# Shaping a minibinder against NrdH-redoxin

The target, NrdH-redoxin from Actinomycetes: MVAKTSHERGLRTVDSVTETNESPGARVLLLGRPGCHLCDDARAVVAAVCAELGVGWTERSIDGDPELQRRYGEQIPVTFVDGAQHDFWRVDADRLRRALTGAL

The starting minibinder, 86 residues long: SNFLKALARELYGEPEAFKEILIGLVKGDPEGFKEFMKAAAEVAKENAKYKDAYQNVLLELMQEEPEELKEHMKFLKDLHMAVMNS

Predicted structure:
């Protein structure tokens, strides 16, 4: 049995996304949806910063998950760093770089 | 506007108080909410520390009062874009 205790913990992190085998080892998660222009912009920043730092990242659509849609639908694109919500709508490259290198 | 900016600078150091003020404004004085958010956003453009504080306060506000903020989502999104593009 996979450790599932974080799936029902409320607002802490996107546990169902980070606890699956879909995204092992990725430090940055971008939640978005197809046809989202802001998601395209956020993806470009996340991809560039993560490539610069050698950090793994992944992207997930909320379209297949009613809980994610209810919780994050008004905020997409949402960026998570190390399981904690970091930014929404836009991501600032300097903020993201700092979060990934400063441990805080 | 300068008064509200000075107040925002002080409240960025007191995020729980900032959040409570914004919650009260959005429920009871929507025009005041918009003016204060504009001032807070202008202050956020001044440096990375204020940008971080702005984002954290907005994130908490969105999590605690999502229904109240629905009426302001376009305004907040446009304002957020201006802060992040600066």
């Amino acid at each position: 049995m996979v450790a599932k205790t974080s799936h029902e913990r409320g607002l802490r992190t996107v546990d169902s996304v980070t606890e699956t085998n879909e995204s092992p080892g990725a430090r940055v998660l971008l939640l978005g949806r197809p046809g989202c222009h802001l998601c395209d912009d956020a993806r470009a920043v996340v991809a560039a910063v993560c490539a610069e730092l050698g950090v793994g990242w992944t992207e997930r659509s909320i379209d297949g998950d009613p809980e994610l849609q209810r919780r994050y639908g008004e905020q997409i694109p949402v960026t998570f760093v190390d399981g904690a919500q970091h930014d929404f709508w836009r991501v600032d490259a300097d903020r993201l770089r700092r979060a990934l290198t400063g441990a805080l | 506007s300068n008064f509200l900016k000075a107040l925002a600078r002080e409240l960025y150091g007191e995020p729980e108080a900032f959040k409570e003020i914004l919650i009260g404004l959005v429920k009871g004085d929507p025009e005041g909410f918009k003016e204060f958010m504009k001032a807070a956003a202008e202050v956020a453009k001044e440096n990375a520390k204020y940008k971080d504080a702005y984002q954290n306060v907005l994130l908490e506000l969105m999590q605690e009062e999502p229904e109240e903020l629905k009426e302001h989502m376009k305004f907040l999104k446009d304002l957020h874009m201006a802060v992040m593009n600066s």

The site on the target included a strand from Gln85 to Phe88 and the following loop from Trp89 to Asp92. Nearby helices supplied Leu38, Glu74, Gln75, Arg95 and Arg98, and Leu104 lay at the end of the chain. All structures and binding effects described here were predicted by computation, not measured in a laboratory.

Each candidate was made from, and compared with, the best design so far, called the parent sequence. Mutations always refer to the binder. The starting design could not be placed reliably on the target, so its residues had no assignable contacts.

## Binder helices 4 and 5

Met62Asp put a short, acidic side chain in place of a helix 4 methionine with no known partner. Predicted affinity decreased. The candidate had no dependable position on the target either, so contacts could not explain the drop, although losing a flexible, nonpolar side chain may have mattered.

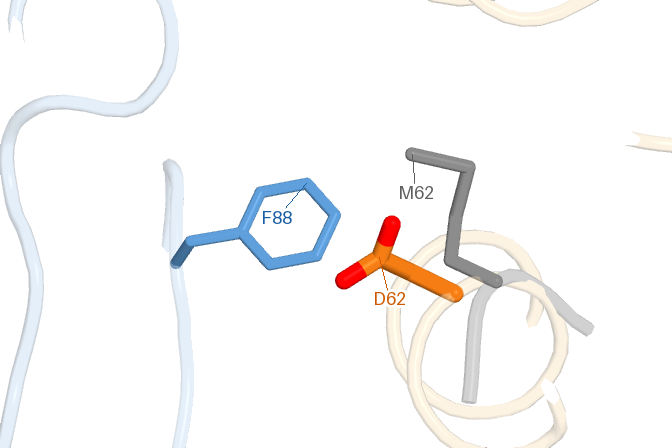
Met62Asp near target Phe88, with the old binder laid onto the new pose, the old side chain gray, the new one orange and target residues blue. Here and below, any dashes link polar atoms that lie close in one sampled model; a bond that most other predictions lack is treated as absent in the text.

Met62Glu+Leu76Pro+Lys77Arg changed the same methionine and two helix 5 residues, all without established contacts. The combination was computed to be unfavorable, and its placement stayed uncertain. Proline tends to disrupt helices, and position 62 again carried a charge, but neither could be singled out as the cause.

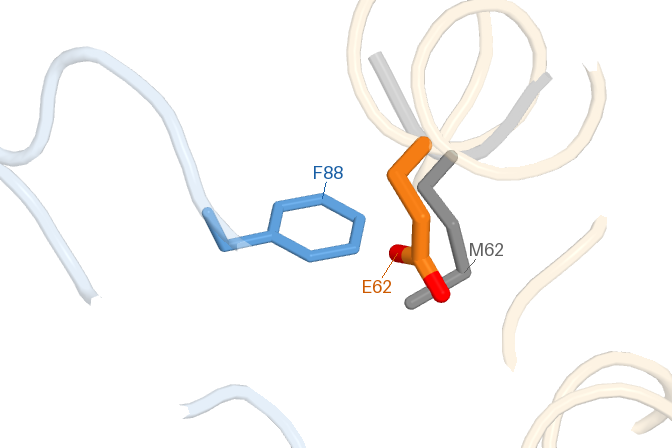
Met62Glu near target Phe88, with the old binder laid onto the new pose.

Asp52Arg+Leu76Phe+Met84Leu reversed a charge in helix 4 and exchanged two nonpolar residues in helix 5, none with a defined partner. This candidate ranked about level with the parent sequence and was not kept. No clear binding mode emerged, and opposing effects could have cancelled.

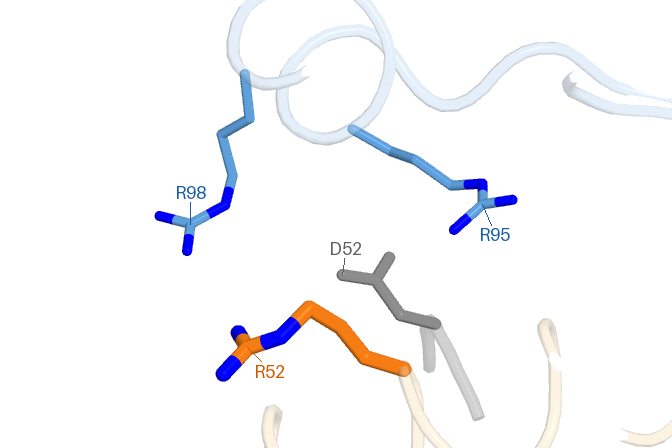
Asp52Arg with target Arg95 and Arg98.

Leu76Ile moved the branch point of a helix 5 side chain whose contacts were unknown. Predicted affinity was essentially unchanged, and the leucine stayed. The isoleucine did rest against target Trp89, but gaining an identifiable contact was not enough to improve the design.

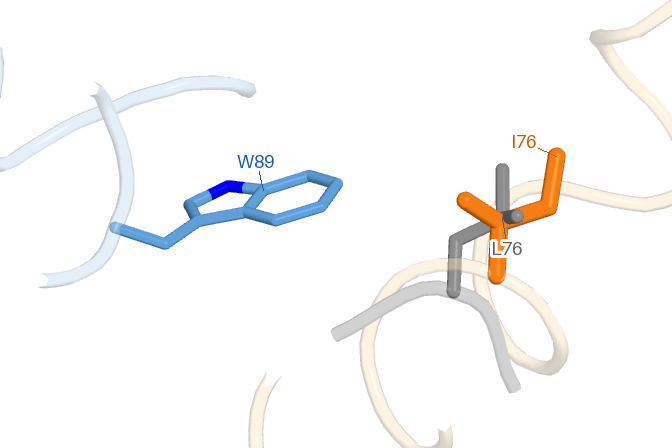
Leu76Ile beside target Trp89.

Met73Arg+His80Tyr+Met81Tyr brought a positive charge and two phenol rings to helix 5 positions with no assigned partners. The candidate ranked lower. Its orientation was unresolved, leaving no contacts to show which mutation was responsible.

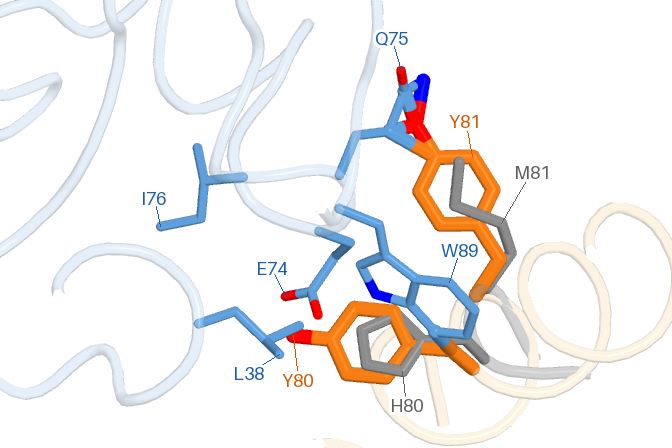
His80Tyr+Met81Tyr with target Leu38, Glu74, Gln75, Ile76 and Trp89, the old binder laid onto the new pose.

Gln55Asn shortened a helix 4 side chain, also without known contacts, while keeping its amide. The mutation was computed to be roughly neutral and was set aside. The binder still lacked a settled position, and the similar chemistry of the two residues may explain why little changed.

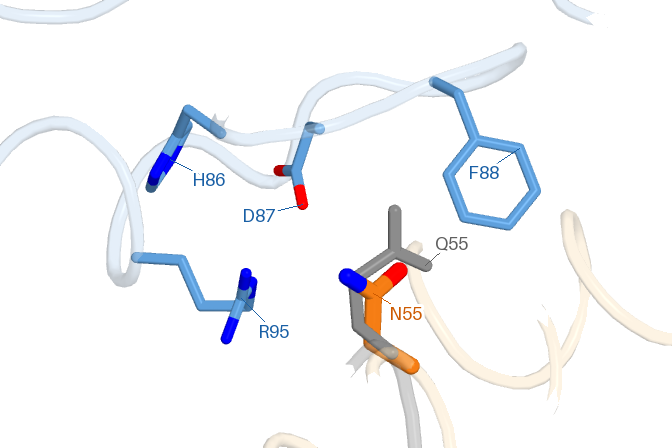
Gln55Asn with target His86, Asp87, Phe88 and Arg95.

Asp52Trp replaced a small helix 4 acid, its partners still undefined, with a large aromatic ring system. Predicted affinity stayed about the same, so the aspartate remained. This candidate had no reliable placement either, and its tolerance of such a drastic change said little about what a formed interface would need.

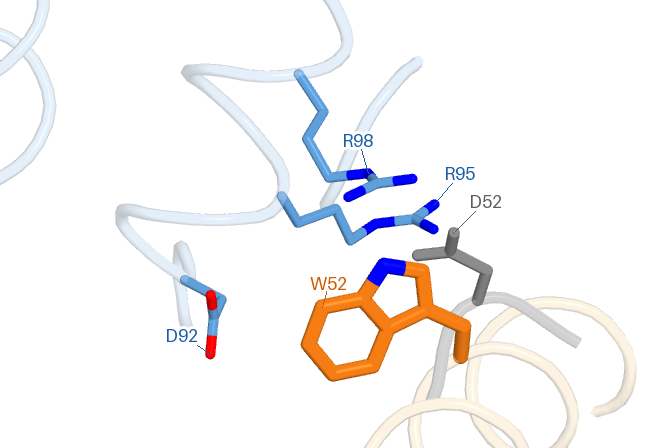
Asp52Trp with target Asp92, Arg95 and Arg98.

## Along binder helix 5

Lys77Gly removed the side chain of a helix 5 lysine with no established partner. The mutation was expected to hurt binding. No trustworthy contacts were available to explain this, but glycine makes a backbone more flexible and may have weakened the helix.

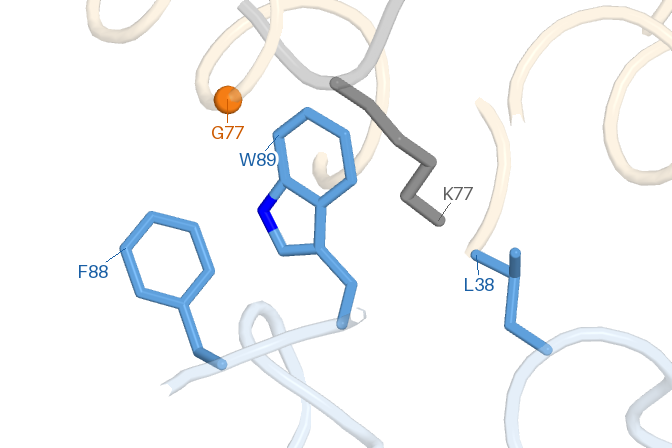
Lys77Gly with target Leu38, Phe88 and Trp89.

One turn further along, His80Leu exchanged a polar ring of unknown contacts for an aliphatic side chain. Predicted affinity fell, and the binding mode remained uncertain. Leucine offers neither a flat ring nor side-chain hydrogen bonding, and either loss could have contributed.

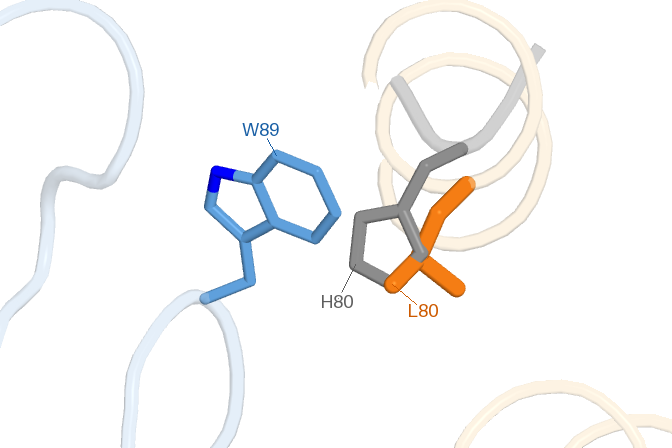
His80Leu near target Trp89, with the old binder laid onto the new pose.

Leu76Met substituted an unbranched nonpolar chain for the leucine, which still had no assigned partner. The candidate ranked alongside the parent sequence and was not adopted. It found no definite seat on the target, and, like isoleucine, methionine seemed to be merely an acceptable substitute.

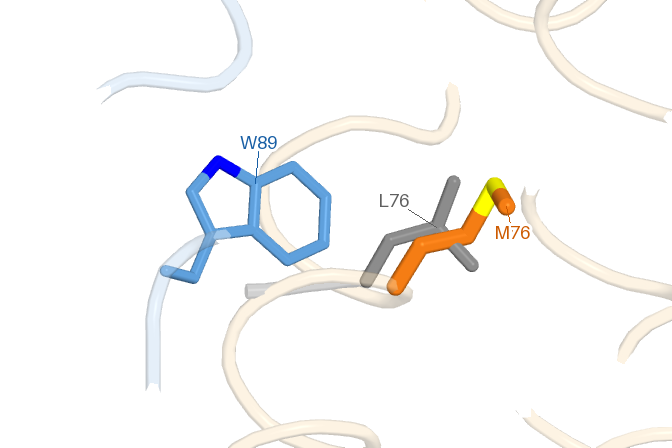
Leu76Met beside target Trp89.

Asn85Asp turned an amide with no known contacts, near the end of helix 5, into an acid of similar size. Predicted affinity increased greatly, and this candidate became the parent sequence. The binder now had a well-defined position, with its Asp85 forming a salt bridge to target Arg90. Because the shape of the side chain hardly changed, the new charge pairing probably helped anchor the helix against the target loop.

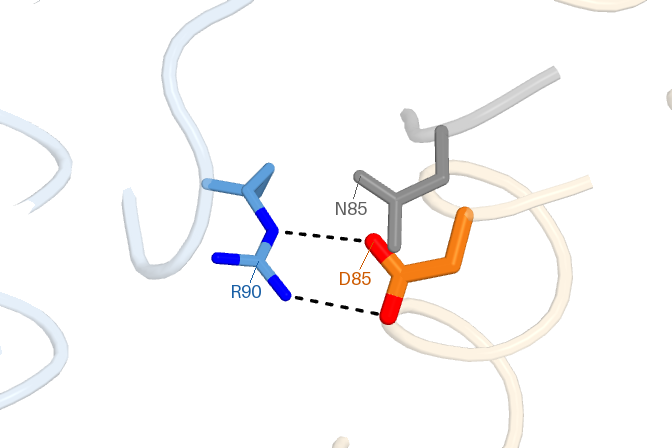
Asn85Asp beside target Arg90.

## The target strand and its surroundings

Glu14Gln+Gln55Ile+Leu59Met altered a binder loop and two helix 4 positions. Glu14 had made no persistent target contact, Gln55 had leaned on target Arg95, and Leu59 had lain against target Gln85 and Phe88. The combination was computed to be favorable, and all three mutations joined Asn85Asp in the parent sequence.

Binder Gln14 still had no steady partner, Met59 kept the leucine's partners, and Ile55 reached target Phe88 as well as Arg95. Elsewhere, binder Lys51 gained a salt bridge to target Asp92. Binder His80 left target Arg90, settling against Phe88 and hydrogen bonding to its backbone. Hydrogen bonds to target Arg95 from binder Asn56 and the backbone of binder Asp52 were lost. Fuller nonpolar coverage of target Phe88 was a plausible reason for the gain, although no single mutation could be credited.

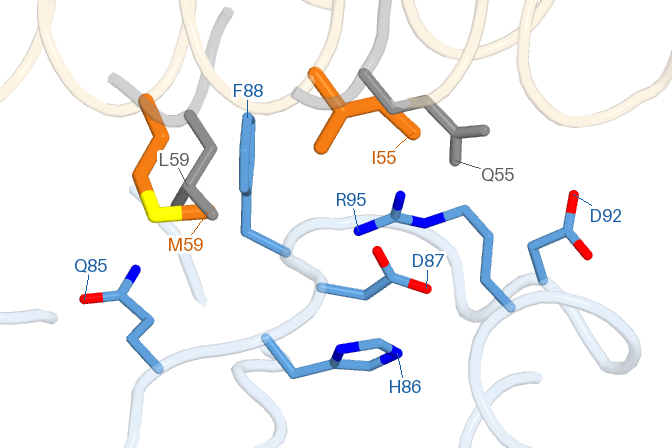
Gln55Ile+Leu59Met with target Gln85, His86, Asp87, Phe88, Asp92 and Arg95.

Leu76Ile was then tried in this new background, where the leucine only grazed target Trp89. Predicted affinity held about steady, and the parent sequence was retained. The isoleucine met that tryptophan more fully, and binder Met84 gained contact with target Val91. As before, contact from position 76 apparently added little.

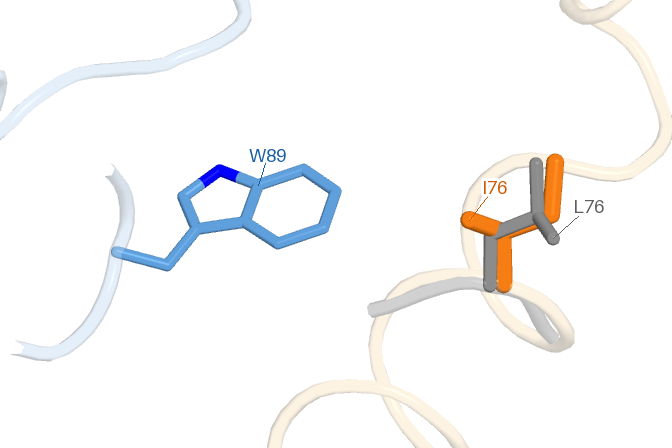
Leu76Ile next to target Trp89.

Asp52Ser+Lys77Ile+His80Ile spanned both helices. Asp52 had formed salt bridges with target Arg95 and Arg98, and Lys77 had lain along target Trp89. His80 had touched target Phe88 and Trp89 while hydrogen bonding to the Phe88 backbone. The candidate ranked far lower and could no longer be placed reliably. Serine lacks the negative charge and an isoleucine side chain cannot hydrogen bond, so several supports probably disappeared together, with their individual shares unknown.

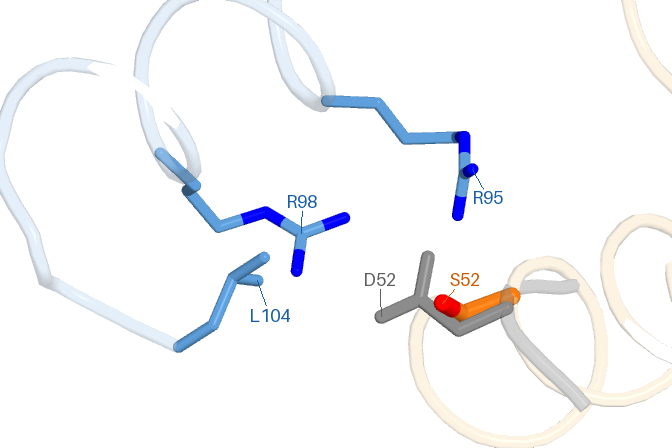
Asp52Ser with target Arg95, Arg98 and Leu104, the variant laid onto the earlier design's pose.

## Around target Trp89 and Phe88

Met73His placed a polar ring in helix 5 where methionine had rested on target Trp89. It was expected neither to help nor to hurt appreciably, and was not carried forward. The histidine kept that contact and also reached target Glu74, suggesting that either side chain could cover this part of the tryptophan.

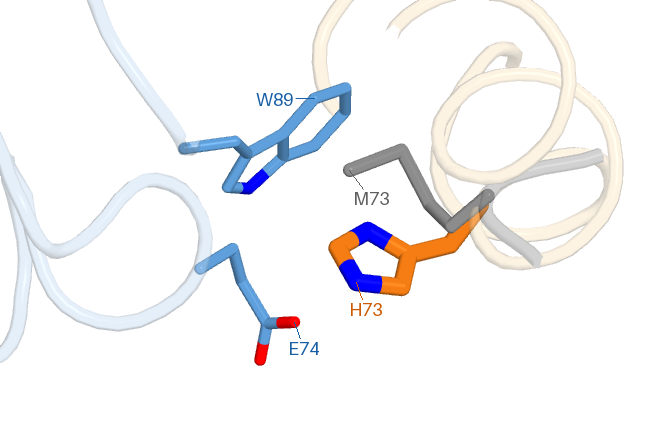
Met73His with target Glu74 and Trp89.

Leu76Phe, this time alone, enlarged the residue that brushed target Trp89. Predicted affinity decreased. The phenylalanine sat against the tryptophan, but binder Leu58 lost its contact with target Phe88. In this formed interface, the bulky ring may have disturbed neighboring packing in a way that the smaller isoleucine had not.

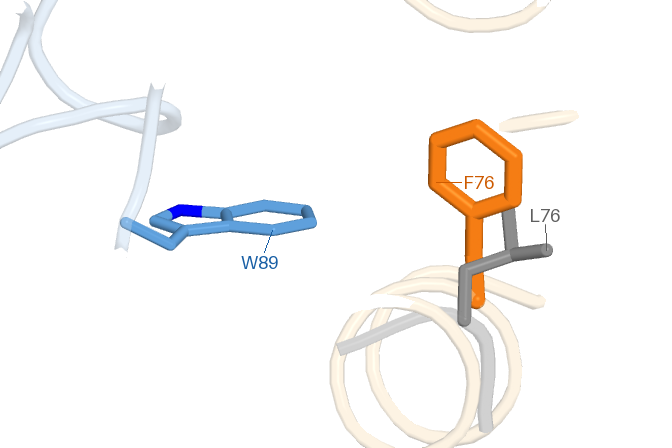
Leu76Phe beside target Trp89.

Met73Phe+Leu76Glu+His80Tyr changed three neighbors of target Trp89. Met73 and His80 had pressed against it and Leu76 had skimmed it, while His80 also engaged target Phe88. The set was computed to be strongly unfavorable. Binder Phe73 touched target Glu74 instead of Trp89, Glu76 remained marginal, and Tyr80 kept the histidine's contacts, including the backbone hydrogen bond. Partly uncovering the tryptophan, placing an acid beside it or crowding position 80 could each have contributed.

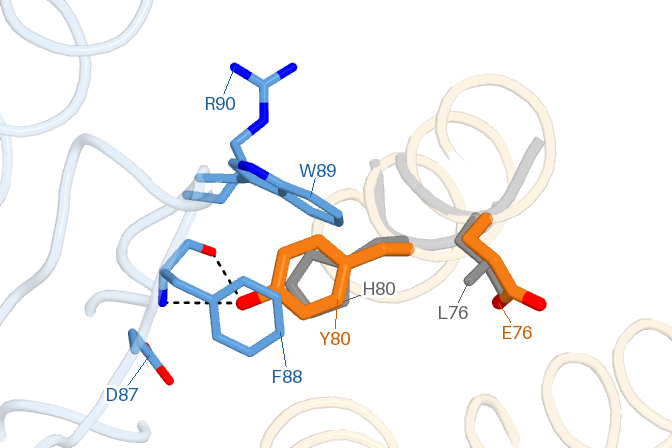
Leu76Glu+His80Tyr with target Asp87, Phe88, Trp89 and Arg90.

Ala48Val+Leu58Phe+Gln63Val lay entirely in helix 4. Leu58 had rested against target Phe88, while Ala48 and Gln63 had made only glancing contact with target Arg98 and Gln85, respectively. This candidate ranked below the parent sequence. Binder Val48 stayed peripheral, Val63 had no lasting contact, and Phe58 reached both target Phe88 and Trp89. Binder Met84 picked up target Asp87 and Val91, but binder Met62 lost target Trp89. The new ring may have displaced a better-fitting methionine, though that mutation was not tested alone.

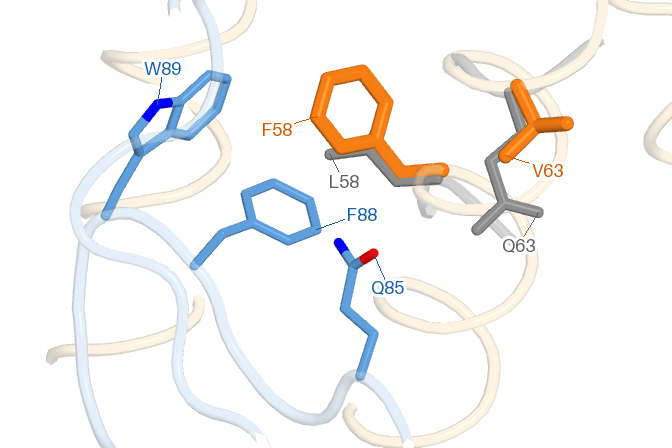
Leu58Phe+Gln63Val with target Gln85, Phe88 and Trp89.

Met62Ala shortened to a methyl group the helix 4 side chain that had touched target Gln75, Phe88 and Trp89. Predicted affinity dropped sharply. The alanine scarcely reached Gln75 and met neither ring. New contacts from binder Met59 to target His86 and from binder Lys70 to target Glu74 did not compensate. Together with the earlier acidic substitutions, this suggested that position 62 needed both length and nonpolar character.

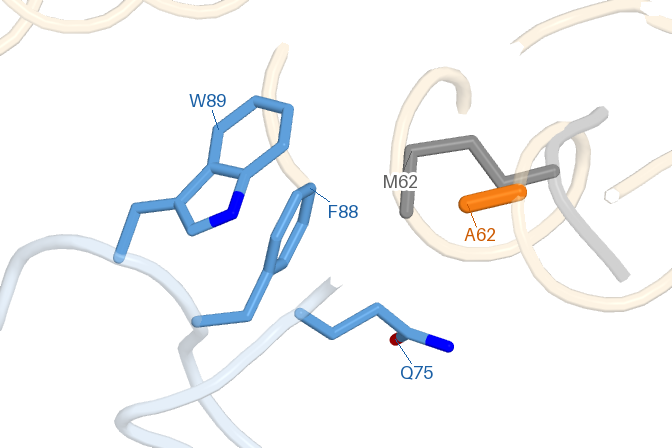
Met62Ala with target Gln75, Phe88 and Trp89.

## The whole interface

The best design overall carried Glu14Gln+Gln55Ile+Leu59Met+Asn85Asp. It ranked far above the starting design, and its interface was predicted with confidence.

Its sequence: SNFLKALARELYGQPEAFKEILIGLVKGDPEGFKEFMKAAAEVAKENAKYKDAYINVLMELMQEEPEELKEHMKFLKDLHMAVMDS

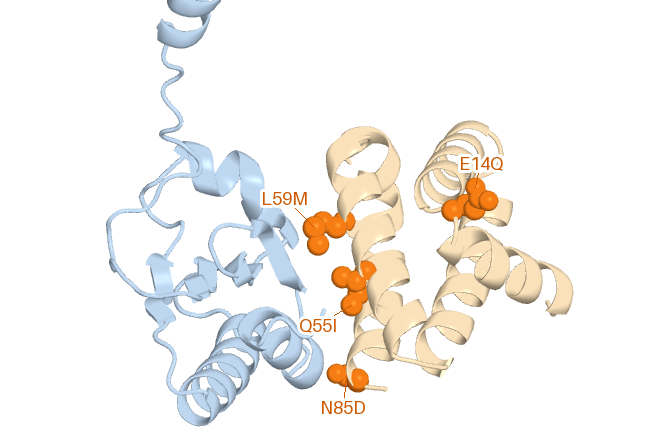
The final complex, with the target pale blue, the binder pale orange and side chains that differ from the start shown as orange spheres.

The predictions favored a binder that surrounded target Phe88 and Trp89 with mostly nonpolar side chains. From helix 4, Ile55, Leu58 and Met59 covered the phenylalanine, while the long, flexible Met62 spanned both rings. From helix 5, Met73 and Lys77 lay against the tryptophan, and His80 supplied a compact polar ring that touched both aromatics and hydrogen bonded to the target backbone. Binder Met81 extended the packing to target Leu38 and Arg90, and binder Met84 to target Arg90 and Asp92.

Around that core, the predictions favored complementary charges. An acid at binder position 85, facing target Arg90, had the clearest support because it was introduced alone. Binder Lys51 also paired with target Asp92, and binder Asp52 with target Arg95 and Arg98, although neither pairing was isolated in the formed interface.

The predictions argued against a short or acidic residue at binder position 62, glycine at 77 and leucine at 80, and every combination that replaced His80 also ranked lower. Position 76 was best left aliphatic and medium-sized. Larger rings at 58 or 76 called for caution, since their added contact with target Trp89 came with lost packing elsewhere and lower predicted affinity.